Client: My target is a cullin neddylation domain-containing protein from Kingdonia uniflora, possibly just one domain of it, and my binder is a nanobody.

Target sequence: MDFFEFNSKFTHTRTELKTPLLLTEEERWDKKTRIFEFINQNKTSEIDAMIIKVMKNHKVLAHQQLAKCVIELSKTFQPDEETIKKRIESLIEHRYMRRDELNDRKYWYVP

Starting nanobody: QVQLVESGGGLVQAGGSLRLSCAASESISSLYAMGWFRQAPGPEREFVATIIISAGLTYYRNSVKGRFTISRDNAKNTVYLQMNNMKPEDTAVYYCAALRRPGIPRAESYDYWGQGTQVTVSS

Co-folded model of the target and the binder:
């Protein structure tokens, strides 16, 4: 999920006290709308960002695990396996990730 | 460190056109994306356009779609913003920005920034 939630009206920080929709909706609609419009115009950068976020967190993952994580992050947008594979190949080509030396279906994050 | 230098800003009448250039100090093929942001009086820089360098894929803020075109010239390490049918609302300081690694193209995500170039659209 790439959408951001904002709590700008409330100064307290300890407890999420609100229904998430009500409190963030009125104050953050303009920023959320701009982010949603941007994401909907181009899914490529969203998929790339999700892959790299997952890889940065895990450091090493097999293809199936990476694809599953990306699909789980994309609740409102369901990239198919071929699209995810194409983005992984592009990220490897440009050295943001690399294949494992012994298992070409296993990937490493490249910082 | 990538340095970004904008040029091409100035004064234009409503309905007119202007072309901004952003020269990078290194090969732009080493960058994930380059883009343009703008800031009118106020606290926020507003997304305008981005190009994913490797793929040539572009995307735009809805209010400029169809009027503005982002493009790149890898040989010159330069990205351009062609701005057509300009409106007074387009008046702002325009900033070039670059993103070395994949991320959501918001101002907070961009690693490198130019100093900005003023664009003023008169009635």

Where do the two meet?

Consultant: The site is mainly helical, taking in the target's stretch from Phe38 to Ile52, along with His94, Tyr96 and the residues around Val110. All three CDR loops of the nanobody face it, and numbering is sequential along each chain, with no antibody scheme. Every structure and outcome here is a computed prediction, untested by experiment.

Client: Does Tyr59→Asn/Pro105→Gly improve the nanobody's affinity?

Consultant: No, predicted affinity drops. In the starting design, our baseline, Tyr59 of CDR2 rests against the target's Asn42, and Pro105 of CDR3 grazes the target's Ser45. The mutant has no reliable pose. Glycine in place of proline may loosen the loop, but either substitution could be responsible.

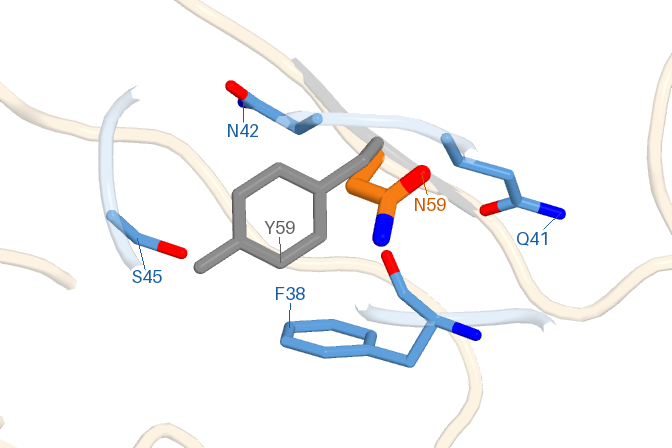
Tyr59→Asn overlaid on the baseline pose near target Phe38, Asn42 and Ser45, with the old side chain gray, the new one orange and target residues blue. Dashes in these pictures mark polar contacts in a single prediction; the discussion ignores those that don't recur across predictions.

Client: Does Arg100→Phe/Gly103→Val make it bind better?

Consultant: No, it is predicted to bind far worse. Both lie in CDR3, where Arg100 hydrogen-bonds through its backbone to the target's Tyr96 and Gly103 just brushes the target's Ala49. No dependable complex emerges. Phenylalanine has the same backbone groups, so altered loop shape or crowding by valine are possible explanations.

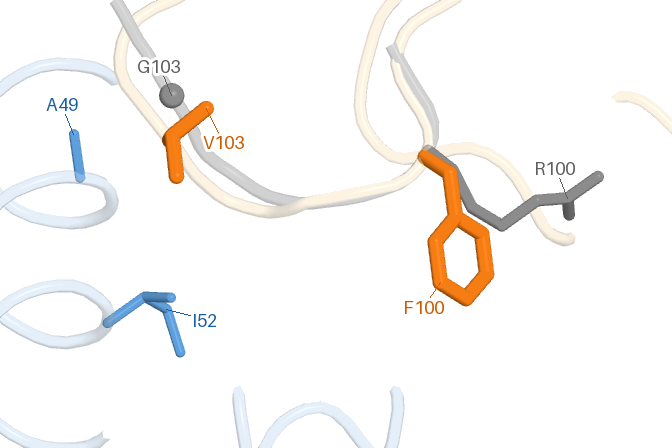
Arg100→Phe/Gly103→Val overlaid on the baseline pose, with target Ala49 and Ile52.

Client: What is your estimate for Tyr32→Arg/Arg106→Leu?

Consultant: It weakens binding greatly, by this estimate. Tyr32 of CDR1 lies against the target's Asp48 and Tyr96, hydrogen-bonding to the first and, through backbone, to the second. Arg106 of CDR3 has no lasting contact. The mutant cannot be placed with confidence, which makes the lost tyrosine the likelier suspect, though the pair doesn't isolate it.

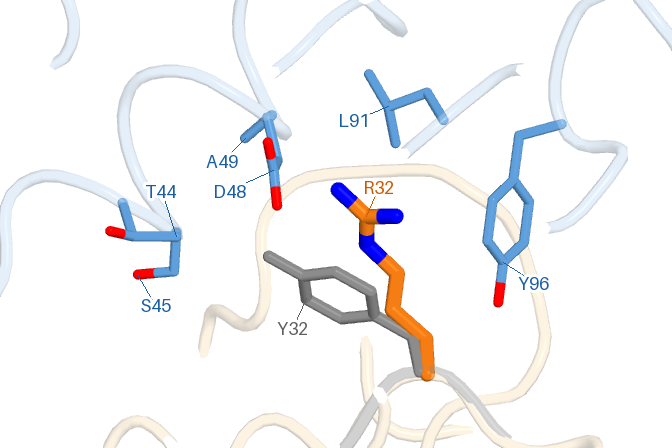
Tyr32→Arg overlaid on the baseline pose, with target Ser45, Asp48 and Tyr96.

Client: Does Arg106→Lys alone improve affinity?

Consultant: No, predicted affinity is steady. The pose shifts, but neither side chain keeps a regular contact with the target. Trading one positive residue for another seems to matter little here, and the baseline keeps arginine.

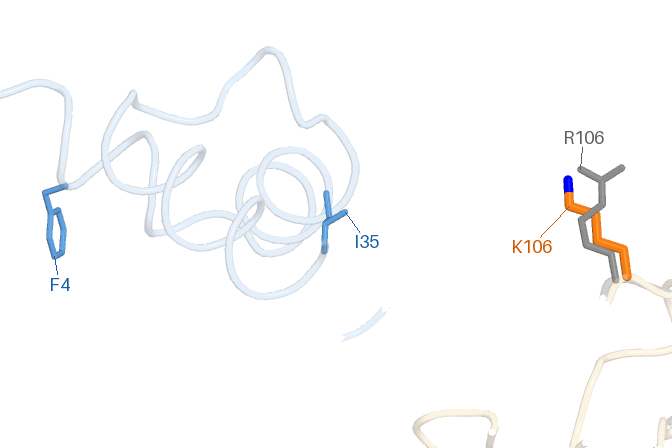
Arg106→Lys, with target Phe4 and Ile35.

Client: Does Tyr59→Ser give better binding?

Consultant: Yes, predicted binding goes up. Tyrosine only leans on the target's Asn42, whereas serine keeps that contact and adds a hydrogen bond. A short hydroxyl side chain plausibly sits at a better distance from the asparagine's amide. Ser59 joins the baseline.

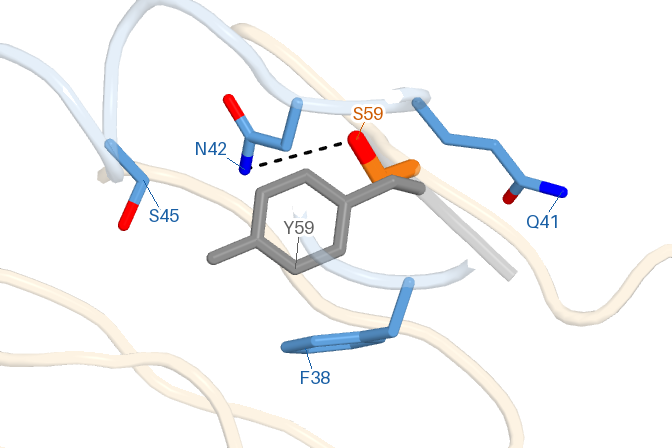
Tyr59→Ser, with target Phe38, Gln41, Asn42 and Ser45.

Client: Would Leu57→Phe/Pro105→Asp strengthen, weaken or preserve binding?

Consultant: It weakens it sharply, by this estimate. In the baseline, Leu57 of CDR2 touches the target's Thr44, and Pro105 now sits against the target's Phe38. The mutant has no trustworthy pose. A bulky ring may fit poorly beside the threonine, or a charge may be unwelcome beside the phenylalanine. We leave both out.

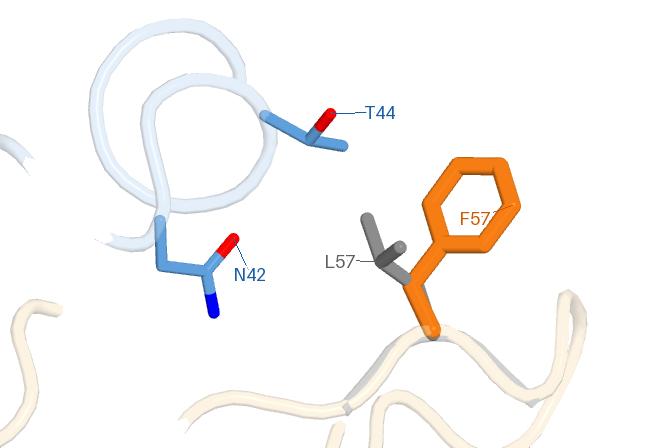
Leu57→Phe overlaid on the baseline pose, with target Asn42 and Thr44.

Client: Is affinity improved by Ser54→His?

Consultant: Yes, predicted affinity improves. This CDR2 position touches the target's His94 before and after, and an imidazole ring presumably offers it more surface. The pose also shifts, costing the Ser59 hydrogen bond to target Asn42 and the Pro105 contact with target Phe38, so the contacts don't fully explain the gain. His54 is carried forward.

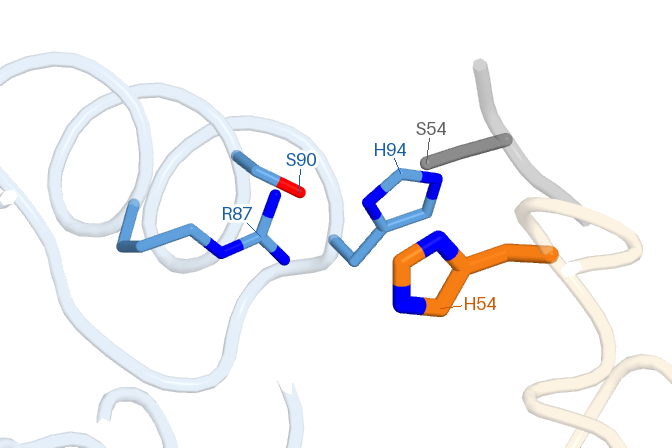
Ser54→His, with target Arg87, Ser90 and His94.

Client: Does Pro102→Leu help it bind?

Consultant: No, modelled binding is far worse. Pro102 of CDR3 nestles against the target's Asp48, Ile52 and Tyr96, and with leucine no convincing pose remains. Since both residues are nonpolar, I infer that proline's compact ring, or the bend it holds in the loop, is what suits this spot.

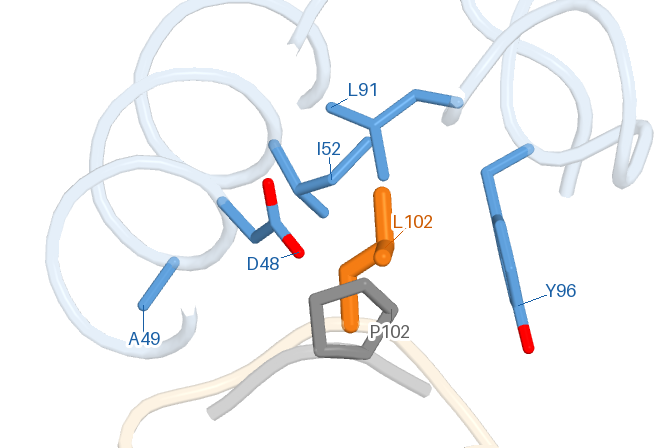
Pro102→Leu overlaid on the baseline pose, with target Asp48, Ile52 and Tyr96.

Client: How do you rate Tyr32→Phe/Ile52→Tyr?

Consultant: It weakens binding greatly, by this estimate, and the pose becomes uncertain. Phenylalanine keeps the ring at 32 but lacks the hydroxyl to bond with the target's Asp48. Meanwhile the nanobody's Ile52, in CDR2 against target Thr44 and Ser45, becomes much bulkier. Either could do the damage, so this doesn't settle the hydroxyl's worth.

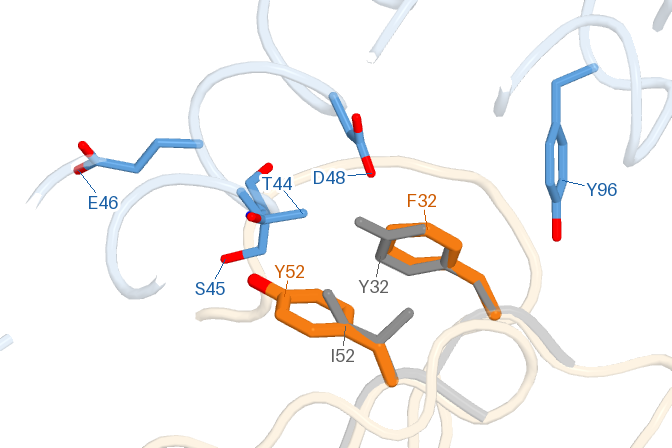
Tyr32→Phe/Ile52→Tyr overlaid on the baseline pose, with target Thr44, Ser45, Asp48 and Tyr96.

Client: Does Tyr32→Met on its own raise affinity?

Consultant: No, predicted affinity drops steeply, with no reliable placement on the target. This time the loss belongs to position 32 alone. Methionine can offer nonpolar contact, but it has neither a flat ring for the target's Tyr96 nor a hydroxyl for its Asp48.

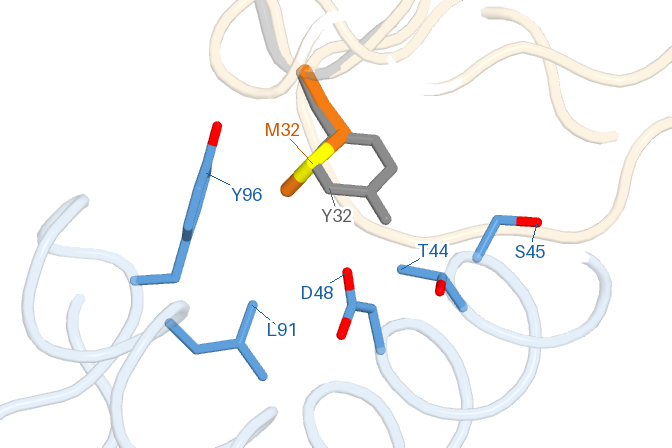
Tyr32→Met overlaid on the baseline pose, with target Asp48, Leu91 and Tyr96.

Client: Does it bind better with Tyr32→Lys?

Consultant: No, it is expected to bind far worse. Lysine could in principle pair with the target's Asp48, yet no credible complex forms. Opposite charge apparently cannot replace a rigid ring that touches both that aspartate and the target's Tyr96.

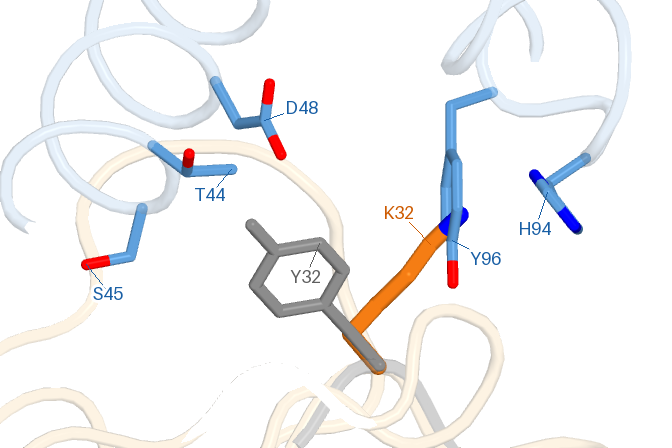
Tyr32→Lys overlaid on the baseline pose, with target Asp48, His94 and Tyr96.

Client: What is your estimate for Ala55→Gly/Ile104→Leu?

Consultant: It strengthens binding, by this estimate. Position 55 in CDR2 has no stable contact either way. In CDR3, Ile104 by now rests on the target's Glu46, while leucine reaches both Glu46 and Ala49. The nanobody's Lys65 also gains a contact with target Phe38. Leucine's branching may fit the helix better, though glycine could help indirectly by letting CDR2 adjust. Both enter the baseline.

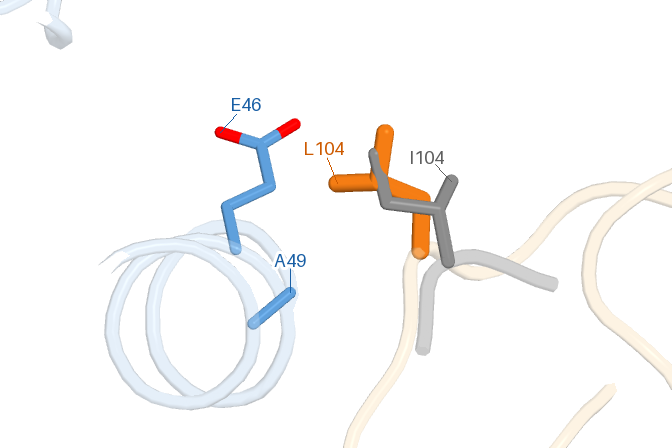
Ile104→Leu, with target Glu46 and Ala49.

Client: Does Ser59→Gln improve affinity?

Consultant: No, computed affinity is steady. Serine hydrogen-bonds to the target's Asn42 again in this baseline. Glutamine touches that residue, bonds to its backbone, and reaches target Ser45 and Glu46 with further hydrogen bonds. These bring no net gain, perhaps because ordering a flexible side chain and displacing water cost as much as they return. Serine stays.

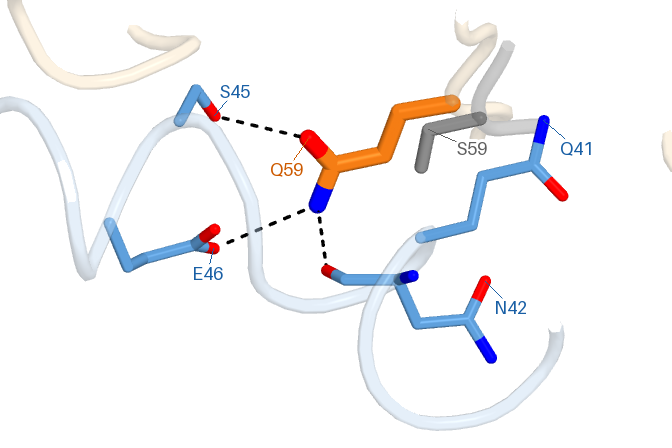
Ser59→Gln, with target Asn42, Ser45 and Glu46.

Client: Is binding any better with Tyr32→Val?

Consultant: No, predicted binding is much worse, and the pose is unresolved. Valine is short and branched, so it probably cannot span the space tyrosine fills between the target's Asp48 and Tyr96. Its side chain cannot hydrogen-bond either.

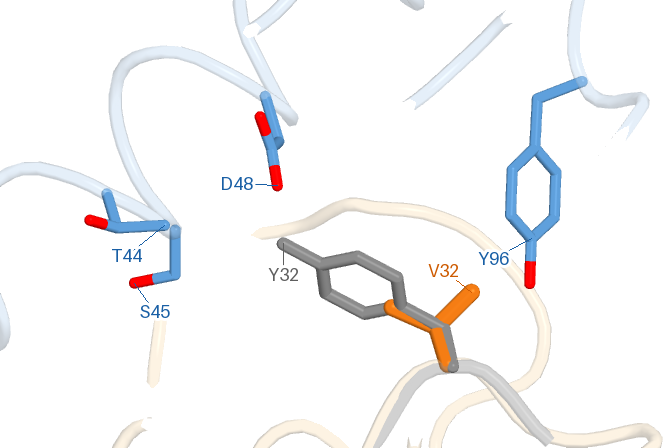
Tyr32→Val overlaid on the baseline pose, with target Ser45, Asp48 and Tyr96.

Client: Would Leu31→Phe/Leu57→Asp strengthen, weaken or preserve binding?

Consultant: It strengthens it, by this estimate. Position 31 in CDR1 only skims the target's Tyr96 with either residue. At 57, aspartate keeps leucine's contact with target Thr44 and adds a hydrogen bond, as suits a carboxylate facing a hydroxyl. That is the visible difference, but the two substitutions aren't separated. Both are kept.

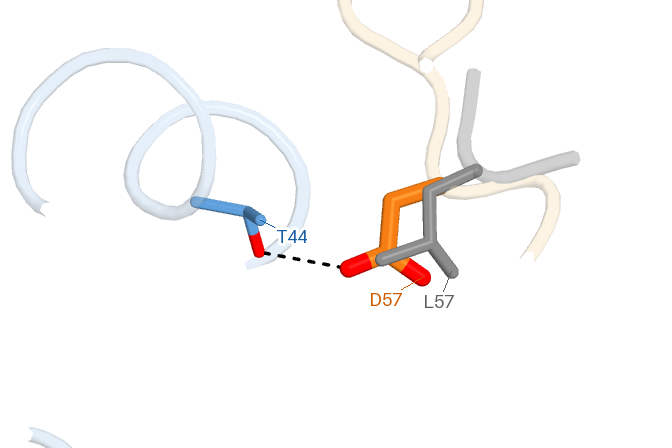
Leu57→Asp, with target Thr44.

Client: Does affinity improve with Tyr32→Glu/Ser59→Asp?

Consultant: No, predicted affinity falls a long way, with no dependable pose. Glutamate removes the ring and would put a negative charge beside the target's Asp48. Ser59, here simply touching target Asn42, also turns acidic. Losing Tyr32 could account for the drop, so this says little about aspartate at 59.

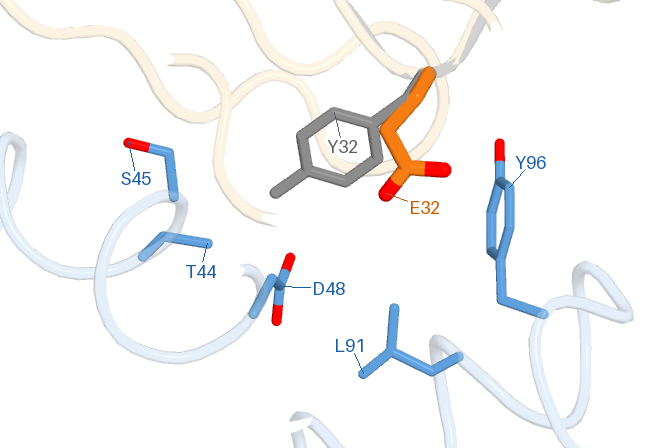
Tyr32→Glu overlaid on the baseline pose, with target Asp48, Leu91 and Tyr96.

Client: Does Arg101→Lys/Gly103→Arg make it bind better?

Consultant: No, it is predicted to bind worse. Arg101 of CDR3 lies against the target's Tyr96 and Pro111 and hydrogen-bonds to the backbone of its Val110. Lysine retains only the Tyr96 contact. Arginine at 103 merely grazes target Ser45 and Ala49, as glycine does. The pose shifts, and Leu104 loses target Glu46. The broad guanidinium group at 101 may be missed, though bulk at 103 could also move the loop.

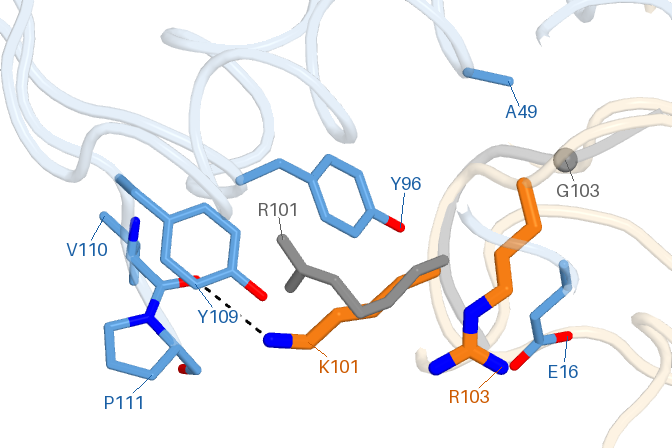
Arg101→Lys/Gly103→Arg with the old binder overlaid on the new pose, showing target Ala49, Tyr96, Val110 and Pro111.

Client: What do you expect from Tyr32→Thr?

Consultant: It weakens binding greatly, by this estimate, leaving no reliable pose. Threonine has a hydroxyl, but holds it close to the backbone, probably too far from the target's Asp48. It also has no ring to lay against target Tyr96.

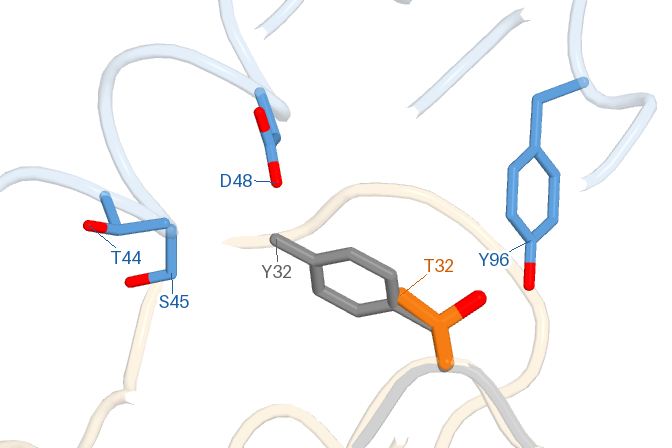
Tyr32→Thr overlaid on the baseline pose, with target Ser45, Asp48 and Tyr96.

Client: Does His54→Leu improve affinity?

Consultant: No, predicted affinity drops. In the current baseline, His54 both touches the target's His94 and hydrogen-bonds to it. Leucine keeps the contact but loses the bond, suggesting that polar character matters here alongside size. Histidine stays.

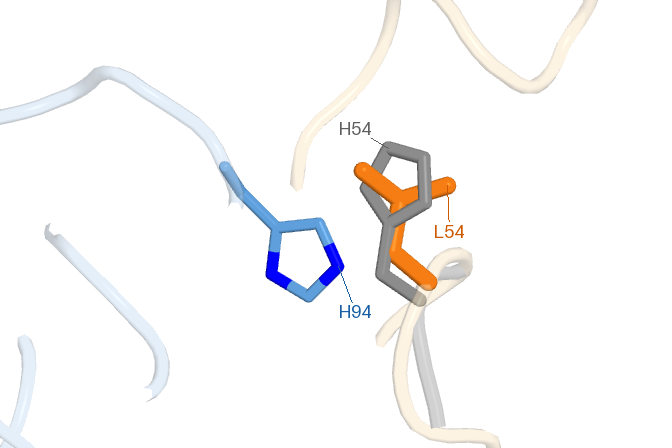
His54→Leu with the old binder overlaid on the new pose, showing target His94.

Client: Which design comes out best overall?

Consultant: The one carrying Leu31→Phe/Ser54→His/Ala55→Gly/Leu57→Asp/Tyr59→Ser/Ile104→Leu. It is predicted to bind far better than the starting nanobody, and its interface is modelled with confidence.

Final nanobody: QVQLVESGGGLVQAGGSLRLSCAASESISSFYAMGWFRQAPGPEREFVATIIIHGGDTSYRNSVKGRFTISRDNAKNTVYLQMNNMKPEDTAVYYCAALRRPGLPRAESYDYWGQGTQVTVSS

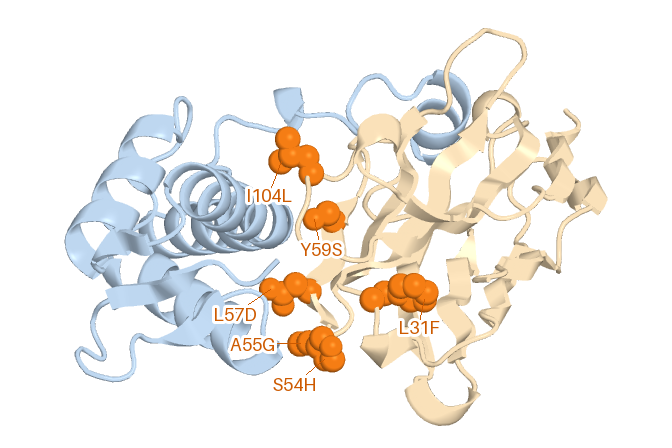
The whole final complex, with the target pale blue, the nanobody pale orange and side chains that differ from the start as orange spheres.

Client: So what does this target want from a binder?

Consultant: The predictions favor a core of the nanobody's Tyr32 and Pro102, both set against the target's Asp48 and Tyr96. Tyrosine supplies a ring and a far-reaching hydrogen bond, and proline a compact, rigid shape. Nearby, they favor retaining Arg100 for its backbone bond to target Tyr96 and Arg101 for its reach to target Val110 and Pro111. Leu104 suits the helix at target Glu46 and Ala49. The evidence for those three comes only from paired substitutions.

Along CDR2, they favor polar partners for polar target residues: histidine at 54 for His94, serine or glutamine at 59 for Asn42 and, less certainly, aspartate at 57 for Thr44. The nanobody's Ile52 remains against target Thr44 and Ser45.

They argue against replacing Tyr32 or Pro102, and against leucine at 54. Added bulk at 52 or 103 and the removal of Pro105 call for caution, although none is tested alone. Extra hydrogen bonds, as with glutamine at 59, need not raise predicted affinity.